# Mutating a nanobody against RuvC

The target was the crossover junction endodeoxyribonuclease RuvC from the Parcubacteria group: MHVLAIDPGFGRMGVAVLESGLAHKIPHVSYSACITTNPKDALKDRLFSIGSELERIITAHSPQVLAIEKLFFAANQKTALSVAEARGVALYEAARQGLSIFEYTPLQIKTAVTGYGGAPKQQVADMVMKLVSFAPQKKNPSSRKIGDDEFDAIAIGITHLAYLHSYRQ

The starting binder was a 116-residue nanobody: EVQLVESGGGLVQAGGSLRLFCAASGFTVDDYNMAWLRQAPGKRREWVALIYYFGVAVYADSVKDRFTISRDNAKNTVSLQMNSLKPEDTAIYFCARWNIAGYDLWGQGTQVTVSS

Modelled complex:
Amino acid sequence: MHVLAIDPGFGRMGVAVLESGLAHKIPHVSYSACITTNPKDALKDRLFSIGSELERIITAHSPQVLAIEKLFFAANQKTALSVAEARGVALYEAARQGLSIFEYTPLQIKTAVTGYGGAPKQQVADMVMKLVSFAPQKKNPSSRKIGDDEFDAIAIGITHLAYLHSYRQ
Amino acid sequence: EVQLVESGGGLVQAGGSLRLFCAASGFTVDDYNMAWLRQAPGKRREWVALIYYFGVAVYADSVKDRFTISRDNAKNTVSLQMNSLKPEDTAIYFCARWNIAGYDLWGQGTQVTVSS
Repeated sequence: MHVLAIDPGFGRMGVAVLESGLAHKIPHVSYSACITTNPKDALKDRLFSIGSELERIITAHSPQVLAIEKLFFAANQKTALSVAEARGVALYEAARQGLSIFEYTPLQIKTAVTGYGGAPKQQVADMVMKLVSFAPQKKNPSSRKIGDDEFDAIAIGITHLAYLHSYRQ
Repeated sequence: EVQLVESGGGLVQAGGSLRLFCAASGFTVDDYNMAWLRQAPGKRREWVALIYYFGVAVYADSVKDRFTISRDNAKNTVSLQMNSLKPEDTAIYFCARWNIAGYDLWGQGTQVTVSS
């Protein structure tokens, strides 16, 4: 099983594709990236760019599942609206291509990655590196570091895979 | 009939070691995320260790490098090896099955007492 994981964002959207782990085998990250848009571009063009990039990723990797972070409006309302619009584009592209969609809260993600919900952000990133394997990254050889948005997307994918057997009960 | 049964608890001197066992019936432990939690007198139940169905283990900071969670597929058990035990490790230890809704199956618990 291939899982497309998305950390929703408007200027920066983290994306990862994870392969389903079997018992005794850790999950594999076959692709990760950060989709960015130019803040000087018109809203419609930025959203179109996000959707076009997601379409390409889904076509190239053929995932069956979208795992995406659930939105909570605990901060800036204006930022939340833009993120919700970009998230809507991602949901539309996943639905259009027949993906099953699963949503996870920040608490579920932290708990799945660290074993408890109070973990600091740095501990989440450290745990991600222990929980998955990576394919060699050939797309950009100068960027050997995985960015924060990519780690967040991978954490969402781990969350889905950690709960995979719960959905089969 | 699904259930978890812990064993191996007891009294041990500080600095000593103890191994807990959790026998599962009605399901295969390797197909689920399995955890150990503990509850000290007068305190809330706290997470100790988790092993994901895909074989990776994670630990609370307070037990890291001292405790090891593992599975035995042939016996369908989860175990917790506890080394360098401290009086503050005194608690009832619970085995649990973990899923998206939280911990959906619990054992009865086994008492661990560490004396100075």

Numbering is sequential along each chain and follows no antibody scheme. Every structure and binding effect here was computed, not measured.

The site combined target helices around A112, L131 and A162 with loops carrying I26, P27, G115 and Y116. The binder's CDR2 covered a largely hydrophobic patch formed by target I26, P27, M127, L131 and A162, while CDR3 reached target Y104, T111 and Y163. Framework W47 lay against target G115 and Y116. Each step mutated the reference, meaning the best design so far.

## Step 1: Y53H/V56W

In CDR2, Y53 hydrogen-bonded to the target's L161 backbone and lay against L161, A162 and H165, while V56 touched target I26 and L131. The pair scored below the reference and was dropped. No reliable pose emerged, so a smaller ring at 53 and crowding at 56 remained equally possible causes.

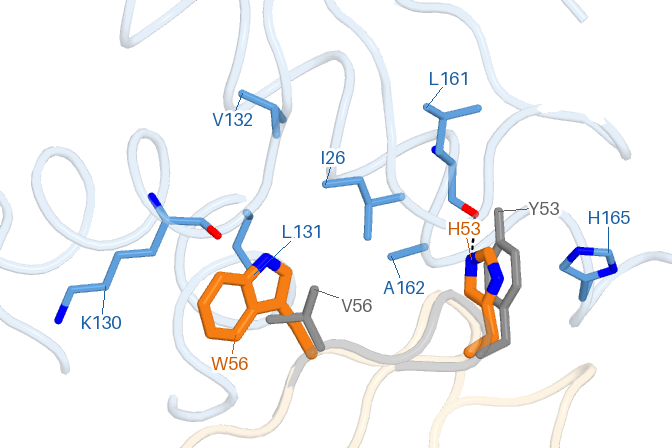
Y53H/V56W near target I26, L131, L161 and H165, with old side chains gray, new ones orange and target residues blue. These views use one predicted model apiece and draw its polar contacts as dashes; the description keeps to bonds found in a majority of the models.

## Step 2: Y52F/V58F

Y52, also in CDR2, hydrogen-bonded to the backbone of target A112 and V113 and touched A112, L131 and A162; V58 met target M127. The variant scored about level with the reference, which stayed. In a shifted pose, F52 contacted target V113 and L131, and F58 spanned target M127, K130 and L131. Binder residues 33, 52 and 54 lost their hydrogen bonds, perhaps cancelling the added hydrophobic contact.

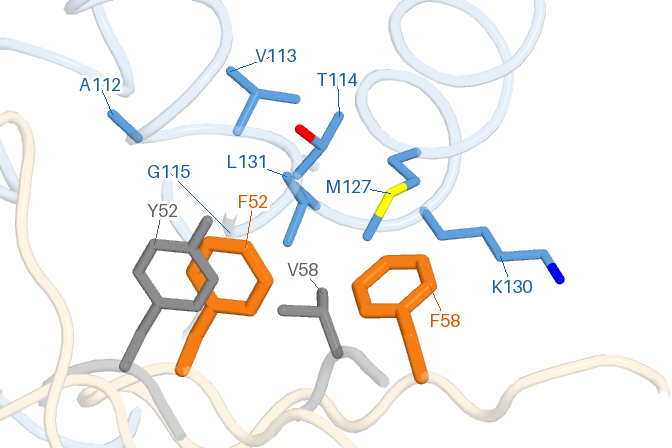
Y52F/V58F beside target A112, V113, M127, K130 and L131.

## Step 3: Y52F/Y53I

Both tyrosines bonded to target backbone, Y52 at A112 and V113, and Y53 at L161. The predicted effect was positive, and this became the reference. The pose moved, setting F52 against target V113, M127 and L131, and I53 against target A162 and H165. Binder F54 gained target L161, although W47 left target G115 and Y116. Better nonpolar burial may have outweighed the lost hydrogen bonds, but neither mutation was tested alone.

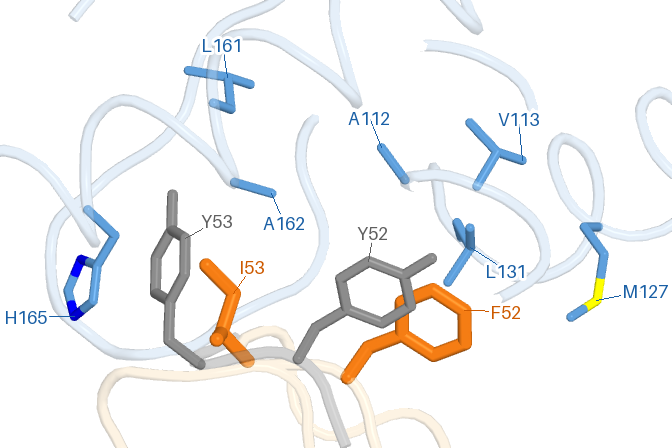
Y52F/Y53I with target V113, M127, L131, A162 and H165.

## Step 4: Y32G/G102Q

In CDR1, Y32 rested on target S166 and Q169 and hydrogen-bonded to the latter; G102 in CDR3 grazed target T111. This variant scored far below the reference. It could not be placed with confidence, and either removing the ring or replacing the glycine could have been responsible.

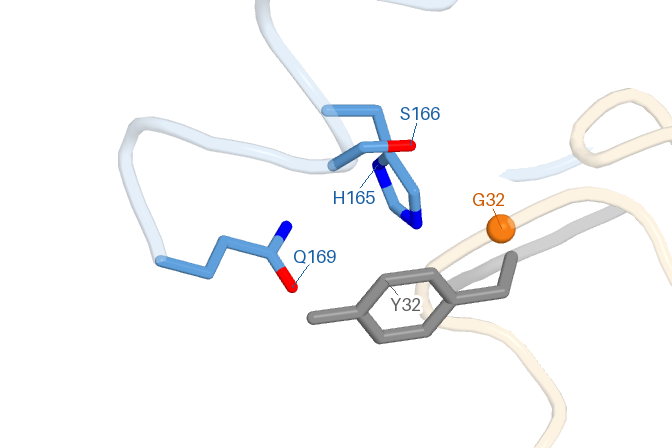
Y32G beside target H165, S166 and Q169.

## Step 5: I100A/A101P

CDR3's I100 sat among target Y104, Q108 and Y163, whereas A101 made no lasting contact. The predicted effect was strongly negative, and the binding mode was uncertain. Alanine may have left a hydrophobic gap, or proline may have distorted the loop.

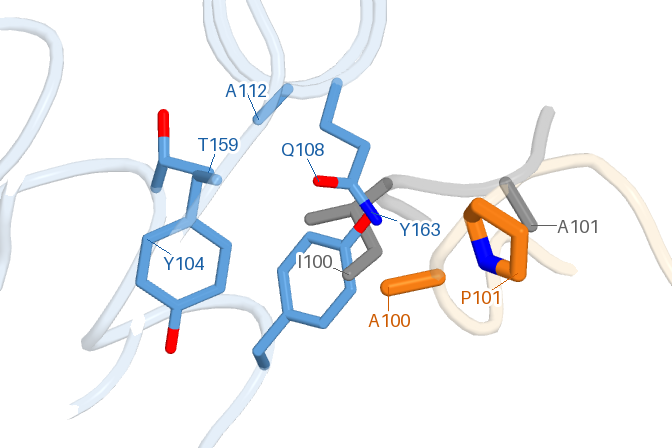
I100A/A101P near target Y104, Q108 and Y163.

## Step 6: G102N

G102, only lightly in contact with target T111, was now mutated alone. The design fell far below the reference and had no dependable pose. Since there was little contact to lose, the position probably needed glycine's small size or backbone freedom, which would also fit step 4.

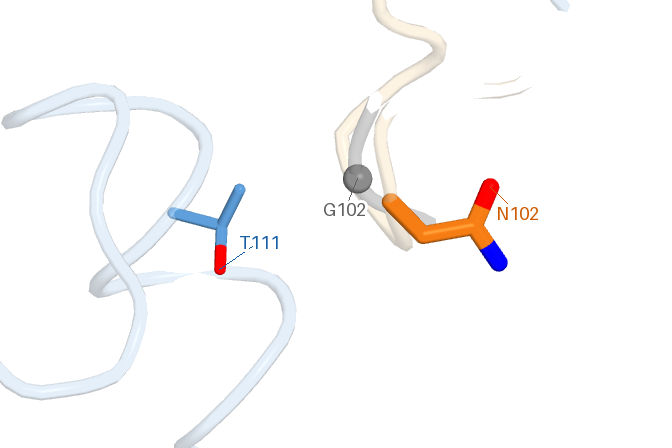
G102N next to target T111.

## Step 7: F54L/G102D

F54 in CDR2 bridged target I26, P27, L161 and A162, and G102 brushed target T111. Together the mutations had a large negative predicted effect. No trustworthy complex resulted; aspartate may have disturbed CDR3 as asparagine seemed to, and the lost ring was a second suspect.

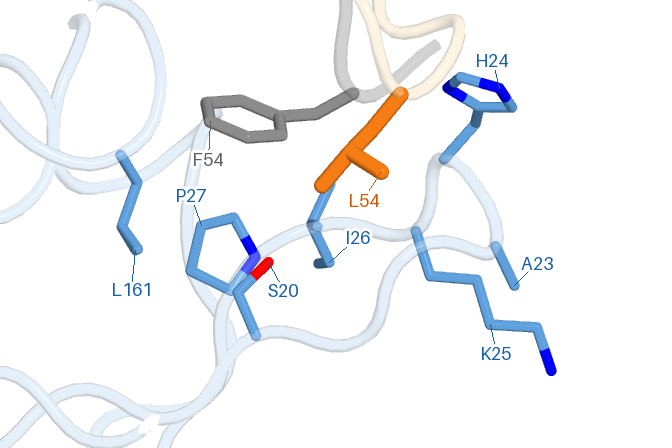
F54L laid onto the earlier design's pose, near target I26, P27 and L161.

## Step 8: L50F/I100L

L50 in CDR2 skimmed target T114, G115 and M127, while I100 engaged target Y104, Q108 and Y163. The pair scored far below the reference, with its placement unresolved. Phenylalanine might have crowded the interface, or leucine's different branching might have fitted poorly.

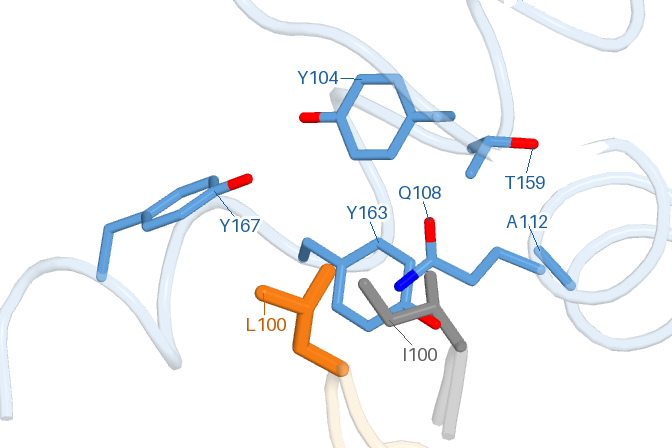
I100L among target Y104, Q108, T159 and Y163.

## Step 9: V56T

V56 leaned on target L131. The mutation scored above the reference and was carried forward. T56 touched the same residue, so the contacts did not explain the gain. Threonine has nearly valine's shape, and its hydroxyl may have suited a partly exposed position.

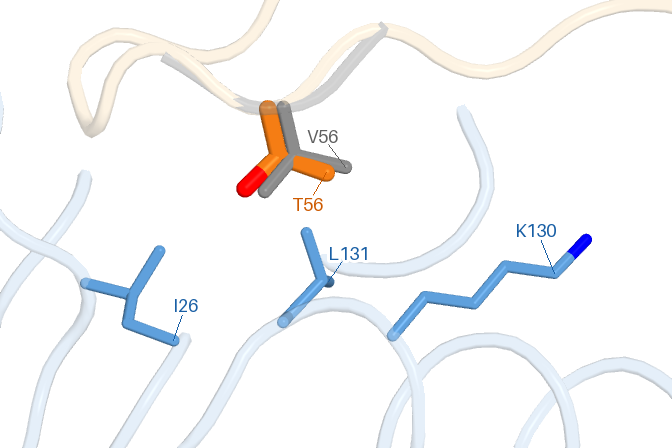
V56T beside target I26, K130 and L131.

## Step 10: W98H/I100V

In CDR3, W98 covered target T111, A112 and G115, and I100 met target Y104, Q108 and Y163. The predicted effect was sharply negative, leaving no reliable structure to inspect. Both replacements were smaller and plausibly buried less surface, though their shares could not be separated.

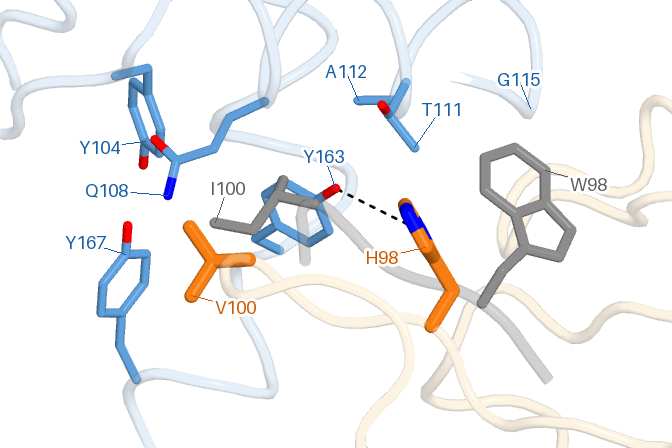
W98H/I100V with target Y104, Q108, T111, A112 and Y163.

## Step 11: Y103P

Y103 in CDR3 lay against target G115 and hydrogen-bonded to its backbone. Proline put the design far below the reference. The pose was uncertain, but proline has neither an aromatic ring nor a hydrogen-bond donor, and it may also have bent the loop.

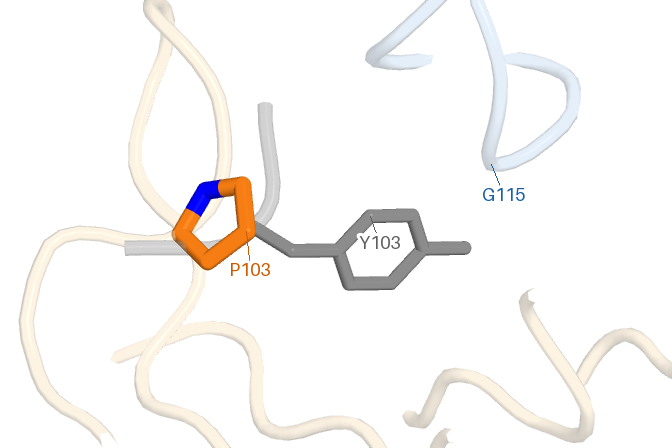
Y103P beside target G115.

## Step 12: F52S/I100L

F52 nestled against target V113, M127 and L131, and I100 against target Y104, Q108 and Y163. The variant scored far below the reference and lacked a convincing pose. Serine would probably leave the hydrophobic patch uncovered, although I100L, shared with step 8, could also explain the drop.

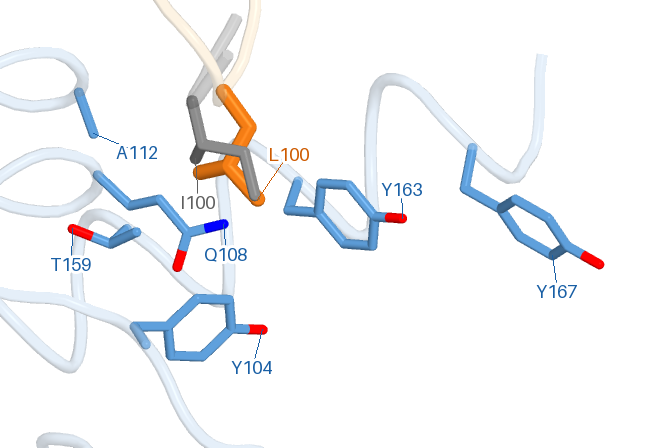
I100L near target Y104, Q108, A112 and Y163.

## Step 13: F54L

Here F54, which touched target I26, P27, L161 and A162, was the only residue mutated. The predicted effect was strongly negative, with no settled binding mode. Hydrophobicity alone was apparently insufficient, and leucine may have lacked the reach or flat face to cover the target loop.

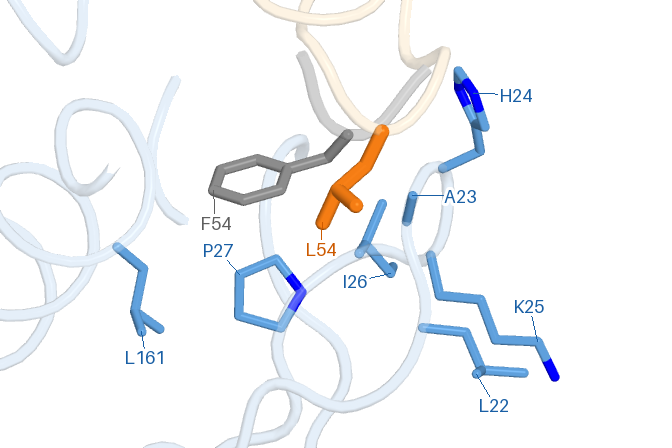
F54L superimposed on the earlier design's pose, with target H24, I26, P27 and L161.

## Step 14: I53Y/A57I

I53 touched target A162 and H165, while A57, also in CDR2, had no stable partner on the target. The pair scored far above the reference and replaced it. The restored Y53 kept those contacts and regained its hydrogen bond to the target's L161 backbone; I57 still made no steady contact.

Elsewhere, binder D31 and W47 gained hydrogen bonds to target H165 and Y116 respectively, while F52 lost target V113 and F54 lost target L161 and A162. The added polar anchoring may have helped, but an indirect contribution from I57 could not be excluded.

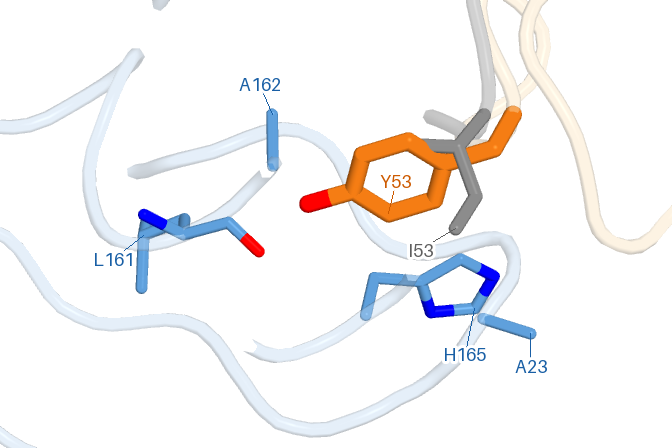
I53Y beside target L161, A162 and H165.

## Step 15: F54M/N99D

F54 now lay on target I26, P27 and L131, and N99 in CDR3 just reached target T111 and S166. The predicted effect was negative, so the reference stood. Both new residues kept the same partners. Binder T56 gained a hydrogen bond to the target's K130 backbone, while W47 lost its bond to target Y116. Flexible methionine may have been an imperfect substitute for the ring, or the new charge may have been costly.

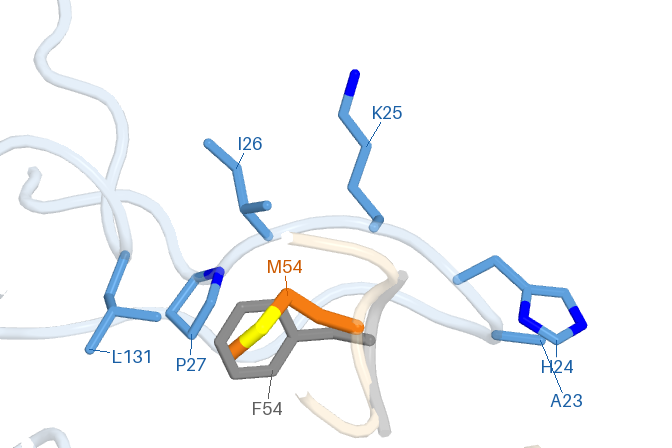
F54M against target I26, P27 and L131.

## Step 16: F52L/F54Y

F52 contacted target M127 and L131, sharing the latter with F54, which also covered target I26 and P27. This pair scored far below the reference and gave no credible pose. Losing the ring at 52 or pushing a hydroxyl into nonpolar surroundings at 54 could each have been the cause.

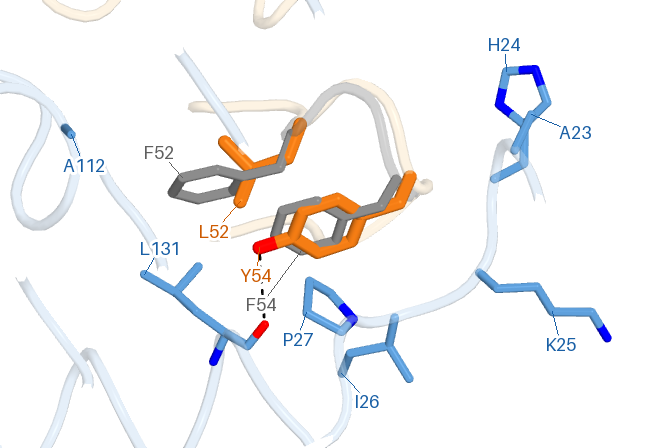
F52L/F54Y near target I26, P27, A112 and L131.

## The resulting design: Y52F/V56T/A57I

The overall best came from step 14 and scored far above the start, with a confidently predicted interface. It carried Y52F, V56T and A57I, position 53 having returned to tyrosine.

Its sequence was: EVQLVESGGGLVQAGGSLRLFCAASGFTVDDYNMAWLRQAPGKRREWVALIFYFGTIVYADSVKDRFTISRDNAKNTVSLQMNSLKPEDTAIYFCARWNIAGYDLWGQGTQVTVSS

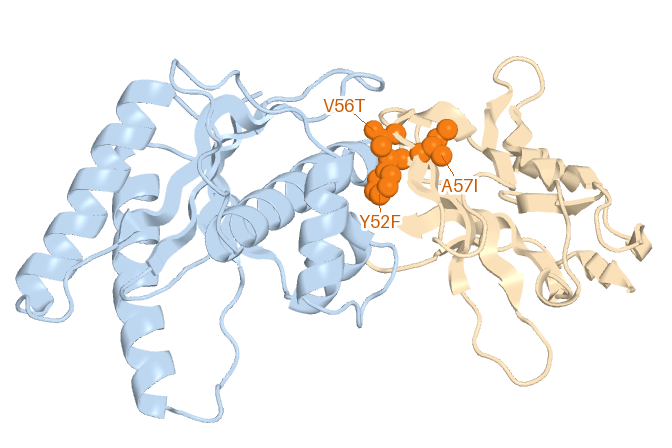
The whole final complex, with the target pale blue, the binder pale orange and the side chains of Y52F/V56T/A57I as orange spheres.

## What this target wants

The predictions favored an aromatic CDR2, with F52 on target M127 and L131, F54 on target I26, P27 and L131, and Y53 bonded to the target's L161 backbone, though isoleucine was also accommodated at 53. Threonine was preferred to valine at 56. I57 accompanied the largest gain without a clear role, and framework W47 held the target's T114–Y116 loop.

In CDR3, the predictions favored the original residues: W98 on target T111, β-branched I100 between target Y104 and Y163, glycine at 102, and Y103 on target G115.

The clearest things to avoid were F54L, G102N and Y103P, each strongly negative in the predictions on its own. Nonaromatic residues at 52, extra bulk at 50 or 56, and replacements of Y32, W98 or I100 also scored below the reference, but only in pairs, so those warnings are less certain.